An arginine in an exposed loop marks this site, with a hydrophobic patch on one side and a helix rich in positive charge on the other. It belongs to a YhbY family RNA-binding protein from Euryarchaeota, and our binder is an antibody Fv. Every structure and binding effect here comes from computational prediction, not measurement.

Target: MQEEKRLPGKIRRRMRSMGIDISPAVNIGKRGIDAAMGEIDRQLKDLGLVKVKFLKSVVGERKELAREVAMRLDAELIEVRGRTFLLFRPREGWSKYLRKLRRGTGGGSNN

Starting binder: VH: QVQLKESGPGLVAPSQSLSITCTVSGFSLNQNEISWIRQPPGKGLEWLGVIEYPILIFYNSAFLSRLSISKDNSKSQVFLKMNSLQTDDTAIYYCVRNRGGDGDVWGAGTTVTVSS VL: DVLMTQTPLSLPVSLGDQASISCRSSQSLLYSNGENYLEWYLQKPGQSPQLLIYKASNRASGVPDRFSGSGSGTDFTLKINRVEAEDLGLYYCFQDADPSNTFGGGTKLEIK

Modelled complex:
């Protein structure tokens, strides 16, 4: 089963590049993703593109935990790198953002 | 604490290019949107475009062929460039941090006059 | 592009009157999430515009409750319940539903 992705590959690559300069906004400690979910949601509402870090005390499959966070928050998982992952959720909502992407990537010189 | 300041040339001859710099403080350009809006003397507001986080730029379709917006995150600056100026491009030019309504912050504006 | 038509162009009032300004868009501003991406601005003489209403009906912080926005889709109204002297100026509607955003032409609220 292929994973369904909402963002075009060019946009995802650009977000990964921007993520290099973004510091983690939320840490996930031994209480797990459930304890961190509310703060991750708040950061996505504020910033849209958010880096999250697993502390060393977190055990388990980090990629699968990151996917679960993304799914529960209606966010897209942009990258998992070491103990960090990068999430995106448009502040204006997915419907409006995807309309913009279609205009910007298919309609002319808008980037 | 959040501030935007426009800096432009003041007077520009017709057919030349306009460059305006918006210098920001109190927030990161990587995680914020900057819009450009102008107001000709005695006329209404005109939206020019937006550099939208994380990576999108949209323009007013009437200006698409002669307008560009760019940024330099390390300098906390957003740039507006407009080619082929005419006298009706005389206006006050504003940059705005766009938060989707509530929480928007406007610069004070910079006046650009296009005259021979 | 989305054309924004404001009426009236000029709205003379007496202080204390109710004022009503109409904004119509050439395309729907409503998204499937139930939000209308329509804003109202006031520009007082010599000042930068200030936001009054966002998403058609939400008052911005610090805006008095005598201001209210209503409407959906293509037809929107700004109401001022009791006009005060500080409310005089130019009113603009603004759409942020289309990637190429547009302002309405403006309505001047002025004393009779």
């Amino acid at each position: 089963m292929q994973e369904e992705k909402r963002l075009p590959g060019k946009i995802r690559r650009r977000m990964r590049s921007m993520g290099i300069d973004i510091s983690p906004a939320v840490n996930i400690g031994k209480r797990g993703i459930d304890a961190a979910m509310g703060e991750i949601d708040r950061q996505l509402k504020d910033l849209g593109l958010v880096k999250v870090k697993f502390l060393k005390s977190v055990v388990g499959e980090r990629k699968e935990l990151a996917r679960e966070v993304a799914m529960r928050l209606d966010a897209e998982l942009i990258e998992v790198r070491g103990r960090t992952f990068l999430l995106f959720r448009p502040r204006e909502g997915w419907s409006k953002y995807l309309r913009k992407l279609r205009r910007g990537t298919g309609g002319g010189s808008n980037n | 604490q959040v501030q935007l300041k426009e800096s432009g040339p003041g007077l520009v001859a017709p057919s030349q290019s306009l460059s305006i710099t918006c210098t920001v403080s109190g927030f990161s350009l990587n995680q914020n949107e900057i819009s450009w809006i102008r107001q000709p003397p005695g006329k209404g507001l005109e939206w020019l475009g937006v550099i939208e986080y994380p990576i999108l730029i949209f323009y007013n379709s009437a200006f698409l062929s002669r307008l560009s917006i760019s940024k330099d995150n390390s300098k906390s600056q957003v740039f507006l460039k407009m080619n082929s100026l005419q006298t009706d491009d005389t206006a006050i030019y504003y940059c705005v941090r766009n938060r989707g309504g509530d929480g928007d912050v406007w610069g004070a504006g910079t006046t650009v006059t296009v005259s021979s | 592009d989305v054309l924004m038509t404001q009426t009236p162009l000029s709205l003379p009032v007496s202080l204390g009157d109710q004022a009503s300004i109409s904004c119509r868009s050439s395309q729907s501003l409503l998204y499937s999430n139930g939000e209308n991406y329509l804003e109202w601005y006031l520009q007082k003489p010599g000042q930068s515009p200030q936001l009054l209403i966002y998403k058609a009906s939400n008052r911005a912080s610090g805006v008095p409750d005598r201001f209210s926005g209503s409407g959906s889709g293509t037809d929107f109204t700004l109401k001022i319940n009791r006009v005060e002297a500080e409310d005089l100026g130019l009113y603009y509607c603004f759409q942020d539903a289309d990637p190429s955003n547009t302002f309405g032409g403006g309505t001047k609220l002025e004393i009779k």

Binder residues carry HC (heavy chain) or LC (light chain), and unprefixed residues are the target's. Numbering is sequential along each chain. Each mutant is built on, and compared with, the incumbent, the best design so far.

## Mutant 1

Would you expect LC Y31D to destabilise the complex?

Result: Yes, the predicted destabilisation is large. LC Tyr31 lies against Ser95, Lys96 and Arg99 and hydrogen-bonds to Arg99. With aspartate, no reliable binding arrangement emerges, suggesting that opposite charge cannot replace the ring's broad surface.

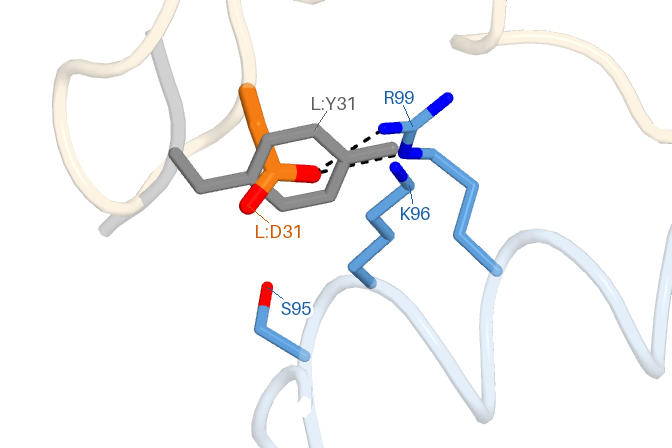
LC Y31D beside Ser95, Lys96 and Arg99, with the old side chain gray, the new orange and target residues blue. Only one of the repeated predictions is pictured each time, with dashes for its possible hydrogen bonds; the discussion ignores those that don't recur across predictions.

## Mutant 2

Would you expect HC Y53R to loosen the binder's hold?

Result: No, the modelled hold is about unchanged. The tyrosine only grazes the hydrophobic patch. Arginine reaches Met18 and hydrogen-bonds to the Leu47 backbone, but nearby Arg91 may repel it enough to cancel the benefit.

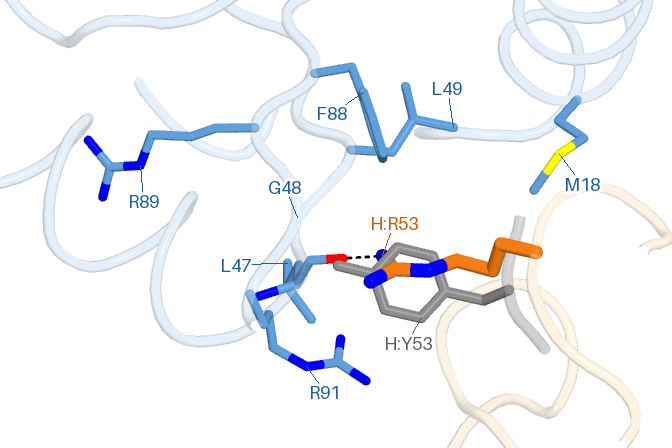
HC Y53R with Met18, Leu47 and Arg91.

## Mutant 3

Say whether HC I55W/I57L with LC Y37H raises binding.

Result: It doesn't; predicted binding falls. HC Trp55 trades Ile11 and Arg14 for Met18, while HC Leu57 meets Ser109. LC His37 keeps Lys96 but loses the tyrosine's hydrogen bond to the Glu92 backbone. Either trade could be responsible.

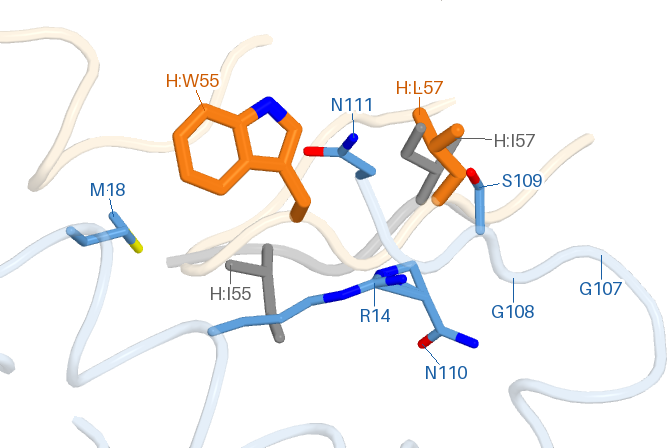
HC I55W/I57L with Arg14, Met18 and Ser109.

## Mutant 4

Is binding lower or higher after HC P54V?

Result: Higher, by prediction, and this becomes the incumbent. In CDR-H2, proline touches Met15 and Met18; valine keeps both and adds Ile11 and Arg14. Its branched hydrophobic side chain probably fits this helix face more fully.

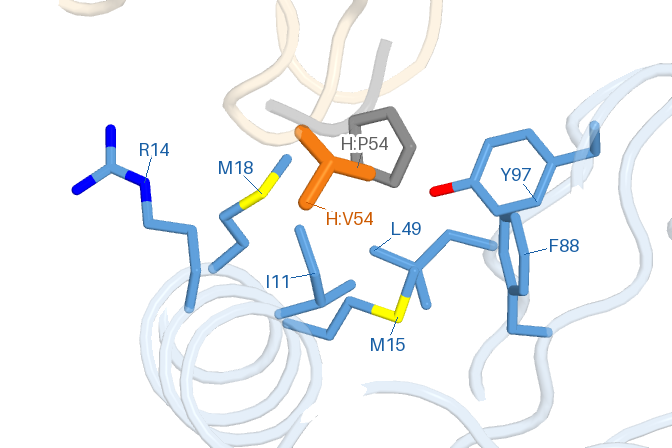
HC P54V with Ile11, Arg14, Met15 and Met18.

## Mutant 5

How does HC Y53F/R99N with LC N33Y affect recognition of the target?

Result: Predicted recognition suffers badly. HC Phe53 adds Met18 and Leu49, and LC Tyr33 finds no lasting partner. HC Asn99 gives up the arginine's salt bridge and hydrogen bond to Asp46, while HC Glu33 loses its bridge to Arg91. These polar losses plausibly outweigh the added packing.

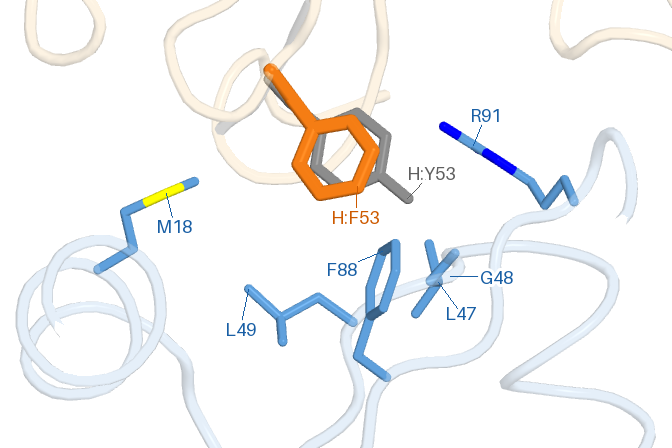
HC Y53F with Met18, Leu49 and Phe88.

## Mutant 6

Would you expect LC Y31A/N33D/Y37L to destabilise the complex?

Result: Yes, it is likely to be greatly destabilised, and no dependable pose appears. Both CDR-L1 tyrosines go, removing the rings that flank Lys96 and hydrogen-bond to Arg99 and Glu92. That seems the likeliest cause, though we cannot separate the substitutions.

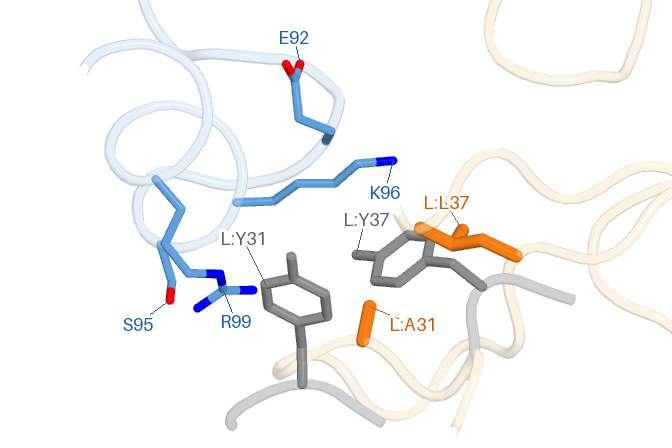
LC Y31A/Y37L with Glu92, Ser95, Lys96 and Arg99.

## Mutant 7

Would you expect HC Q31Y with LC Y31W/D96E to loosen the hold?

Result: No, the computed hold barely changes, and the incumbent stays. HC Tyr31 exchanges a hydrogen bond to Leu49 for contacts with Ile22 and Arg91. LC Glu96 loses the Lys96 salt bridge. LC Trp31 preserves the tyrosine's packing without its hydrogen bond, hinting that aromatic surface matters most there.

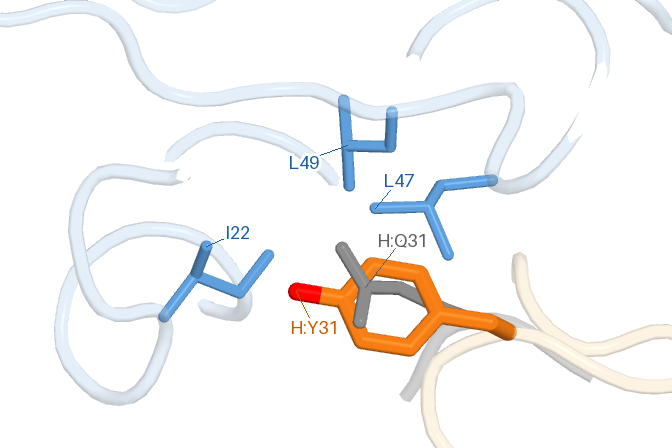
HC Q31Y with Ile22, Leu47 and Leu49.

## Mutant 8

Say whether HC Y53F/I55E/G103N raises binding.

Result: It does in the prediction, and all three substitutions carry forward. HC Phe53 extends from Phe88 to Met15, Met18 and Leu49, a greasy patch that should suit a ring without a hydroxyl. HC Glu55 gives up the isoleucine's packing and only brushes Arg14; HC Asn103 makes no stable contact. The phenylalanine is a tempting explanation, but is not tested alone.

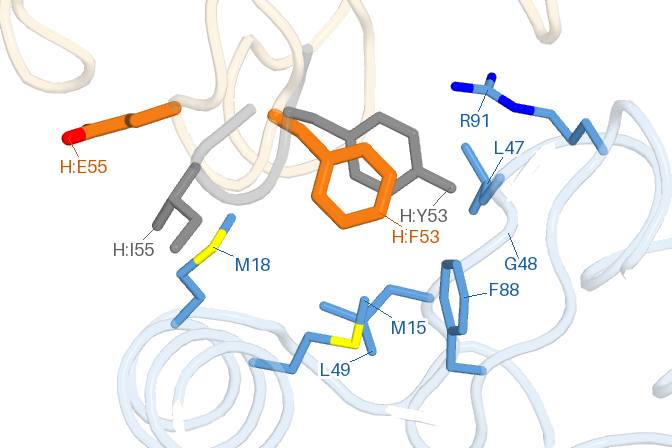
HC Y53F/I55E with Met15, Met18, Leu49 and Phe88.

## Mutant 9

Is binding lower or higher after HC R99K?

Result: Neither; predicted binding is essentially the same, so arginine stays. Lysine keeps this CDR-H3 position's salt bridge and hydrogen bond to Asp46, and still rests against Arg91. Either long, positive side chain apparently serves.

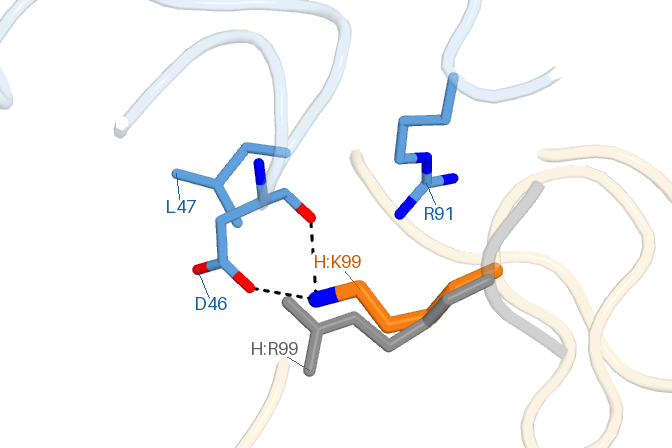
HC R99K with Asp46, Leu47 and Arg91.

## Mutant 10

What does LC Y37Q do to recognition?

Result: Modelled recognition suffers severely. Glutamine hydrogen-bonds to Lys96 but loses the tyrosine's packing and backbone hydrogen bond at Glu92. LC Tyr31 and LC Asp96 also lose hydrogen bonds, so the ring may help position its neighbours.

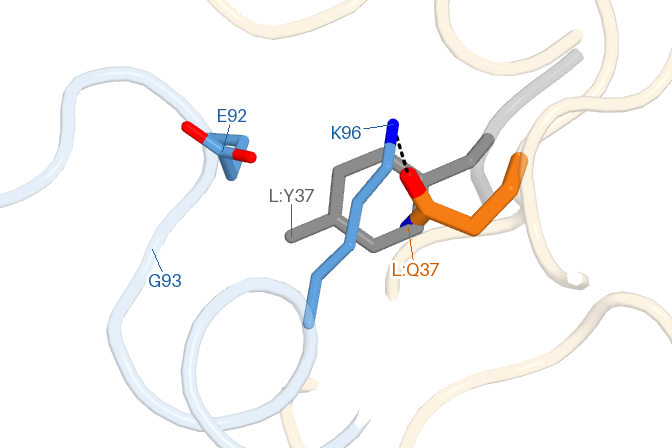
LC Y37Q with Glu92 and Lys96.

## Mutant 11

Would you expect HC E33D to destabilise the complex?

Result: No, the complex is likely stabilised, and we have a new incumbent. By now neither acid contacts the target steadily. HC Arg99 gains packing on Leu47 and loses its hydrogen bond to the Asp46 backbone, but the contacts do not clearly explain the improvement.

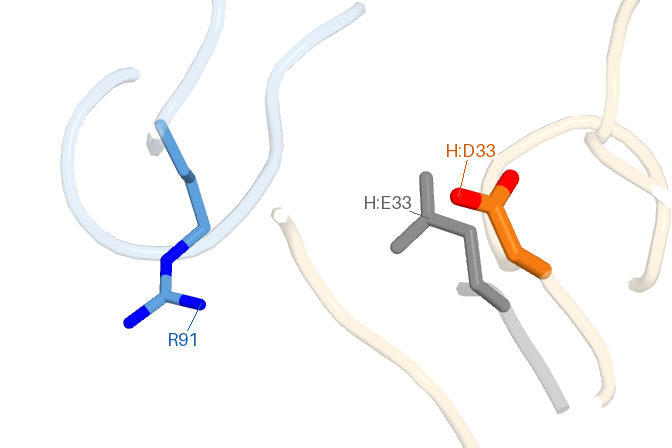
HC E33D with Arg91.

## Mutant 12

Would you expect HC F58S/R99K with LC Y37R to loosen the hold?

Result: Yes, the predicted hold loosens sharply, and the binder shifts. HC Ser58 abandons Lys100 and Gly104, while LC Arg37 loses Glu92 and puts positive charge beside Lys96. HC Lys99 keeps Asp46 but loses Leu47 and Arg91. Since lysine alone was tolerated earlier, suspicion falls on the missing rings.

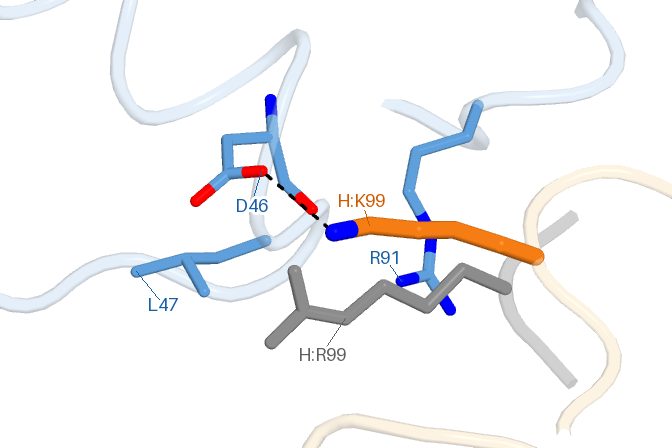
HC R99K with Asp46, Leu47 and Arg91.

## Mutant 13

Say whether HC Q31R/R99K/G100N raises binding.

Result: It doesn't; computed binding drops steeply as the binder moves. HC Arg31 loses Ile22, HC Lys99 loses Asp46 and its other partners, and HC Asn100 merely skims the surface. HC Phe53 leaves Met15 and Phe88. The combination appears to unseat the heavy chain, with no single culprit identifiable.

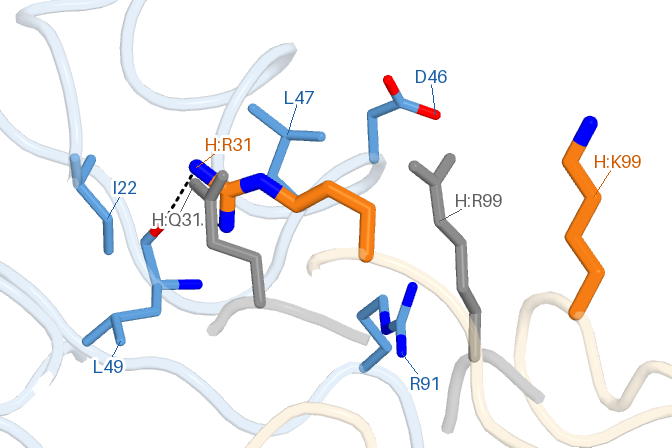
HC Q31R/R99K with Ile22, Asp46, Leu47 and Arg91.

## Mutant 14

Is binding lower or higher after HC N30L/N32K/L56Y?

Result: Lower, in the prediction. HC Leu30 adds Asp21 and Ile22, HC Lys32 forms a salt bridge with Asp46, and HC Tyr56 swaps Thr105 for Leu101 and Asn110. HC Arg99 loses Leu47, but the contacts leave the decline largely unexplained. A busier interface need not be a better one.

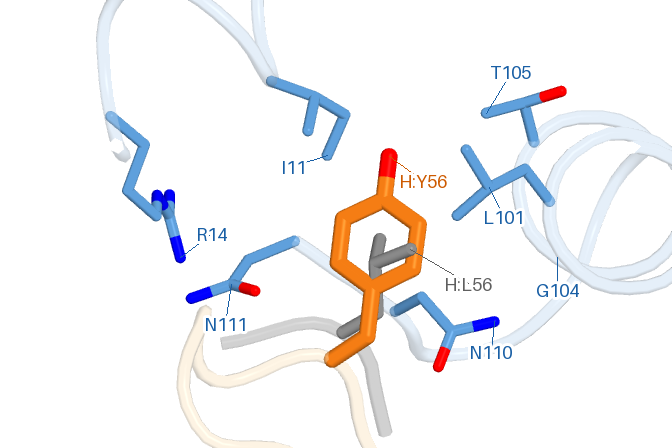
HC L56Y with Ile11, Leu101, Thr105 and Asn110.

## Mutant 15

How does HC F58T/G100Q with LC D98I affect recognition?

Result: Recognition is predicted to suffer. HC Gln100 gains packing from Pro90 to Glu92 and a hydrogen bond to the Arg91 backbone. However, HC Thr58 loses Lys100 and Gly104, and LC Ile98 forfeits the Arg103 salt bridge. Gains on the loop seemingly cannot repay losses on the helix.

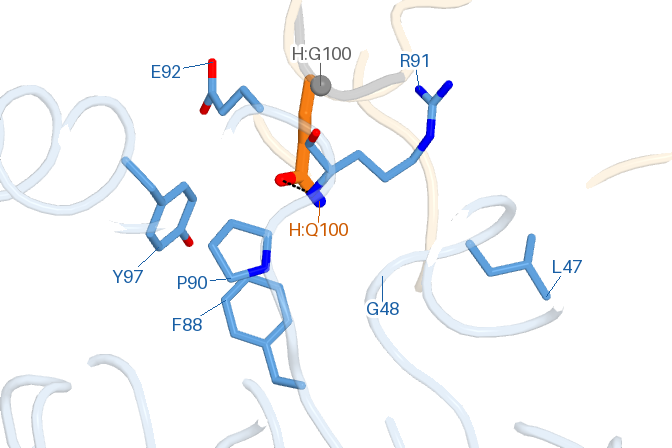
HC G100Q with Pro90, Arg91 and Glu92.

## Mutant 16

Would you expect LC Y37L to destabilise the complex?

Result: Yes, the predicted loss is large, and the pose changes. Leucine still touches Lys96 but loses Glu92. With both glutamine and leucine falling short, this position appears to need tyrosine's reach and hydroxyl together.

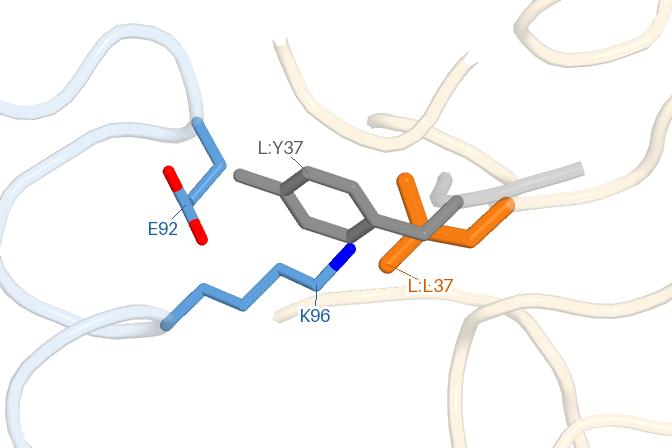
LC Y37L with Glu92 and Lys96.

## The final design

The best design is mutant 11, carrying HC E33D/Y53F/P54V/I55E/G103N. It is predicted to bind far better than the start, with a confidently modelled interface.

Final binder: VH: QVQLKESGPGLVAPSQSLSITCTVSGFSLNQNDISWIRQPPGKGLEWLGVIEFVELIFYNSAFLSRLSISKDNSKSQVFLKMNSLQTDDTAIYYCVRNRGGDNDVWGAGTTVTVSS VL: DVLMTQTPLSLPVSLGDQASISCRSSQSLLYSNGENYLEWYLQKPGQSPQLLIYKASNRASGVPDRFSGSGSGTDFTLKINRVEAEDLGLYYCFQDADPSNTFGGGTKLEIK

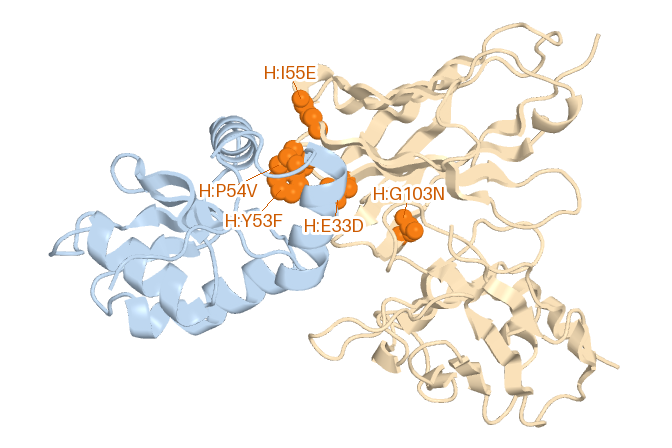
The final complex, with target pale blue, binder pale orange and side chains that differ from the start as orange spheres.

## What does this target want?

The predictions favor aromatic rings in CDR-L1 around Lys96: tyrosine, or perhaps tryptophan, at LC 31, and tyrosine at LC 37 to reach the Glu92 backbone. In CDR-H2 they favor hydrophobic packing, with valine at HC 54 against Arg14 and Met15. Phenylalanines at HC 53, against Leu49 and Phe88, and HC 58, against Lys100 and Gly104, also look useful, though that evidence comes from combined substitutions.

Charges pair up in the final model. HC 99 suits arginine or lysine facing Asp46, while HC Asp102, HC Glu52, LC Asp96 and LC Asp98 meet Arg91, Lys100, Lys96 and Arg103, respectively. Aspartate is favored over glutamate at HC 33, for unclear reasons.

Above all, the predictions argue against replacing either CDR-L1 tyrosine with a non-aromatic side chain. They also caution against giving up the Asp46 salt bridge or the grip on the basic helix for extra contacts elsewhere.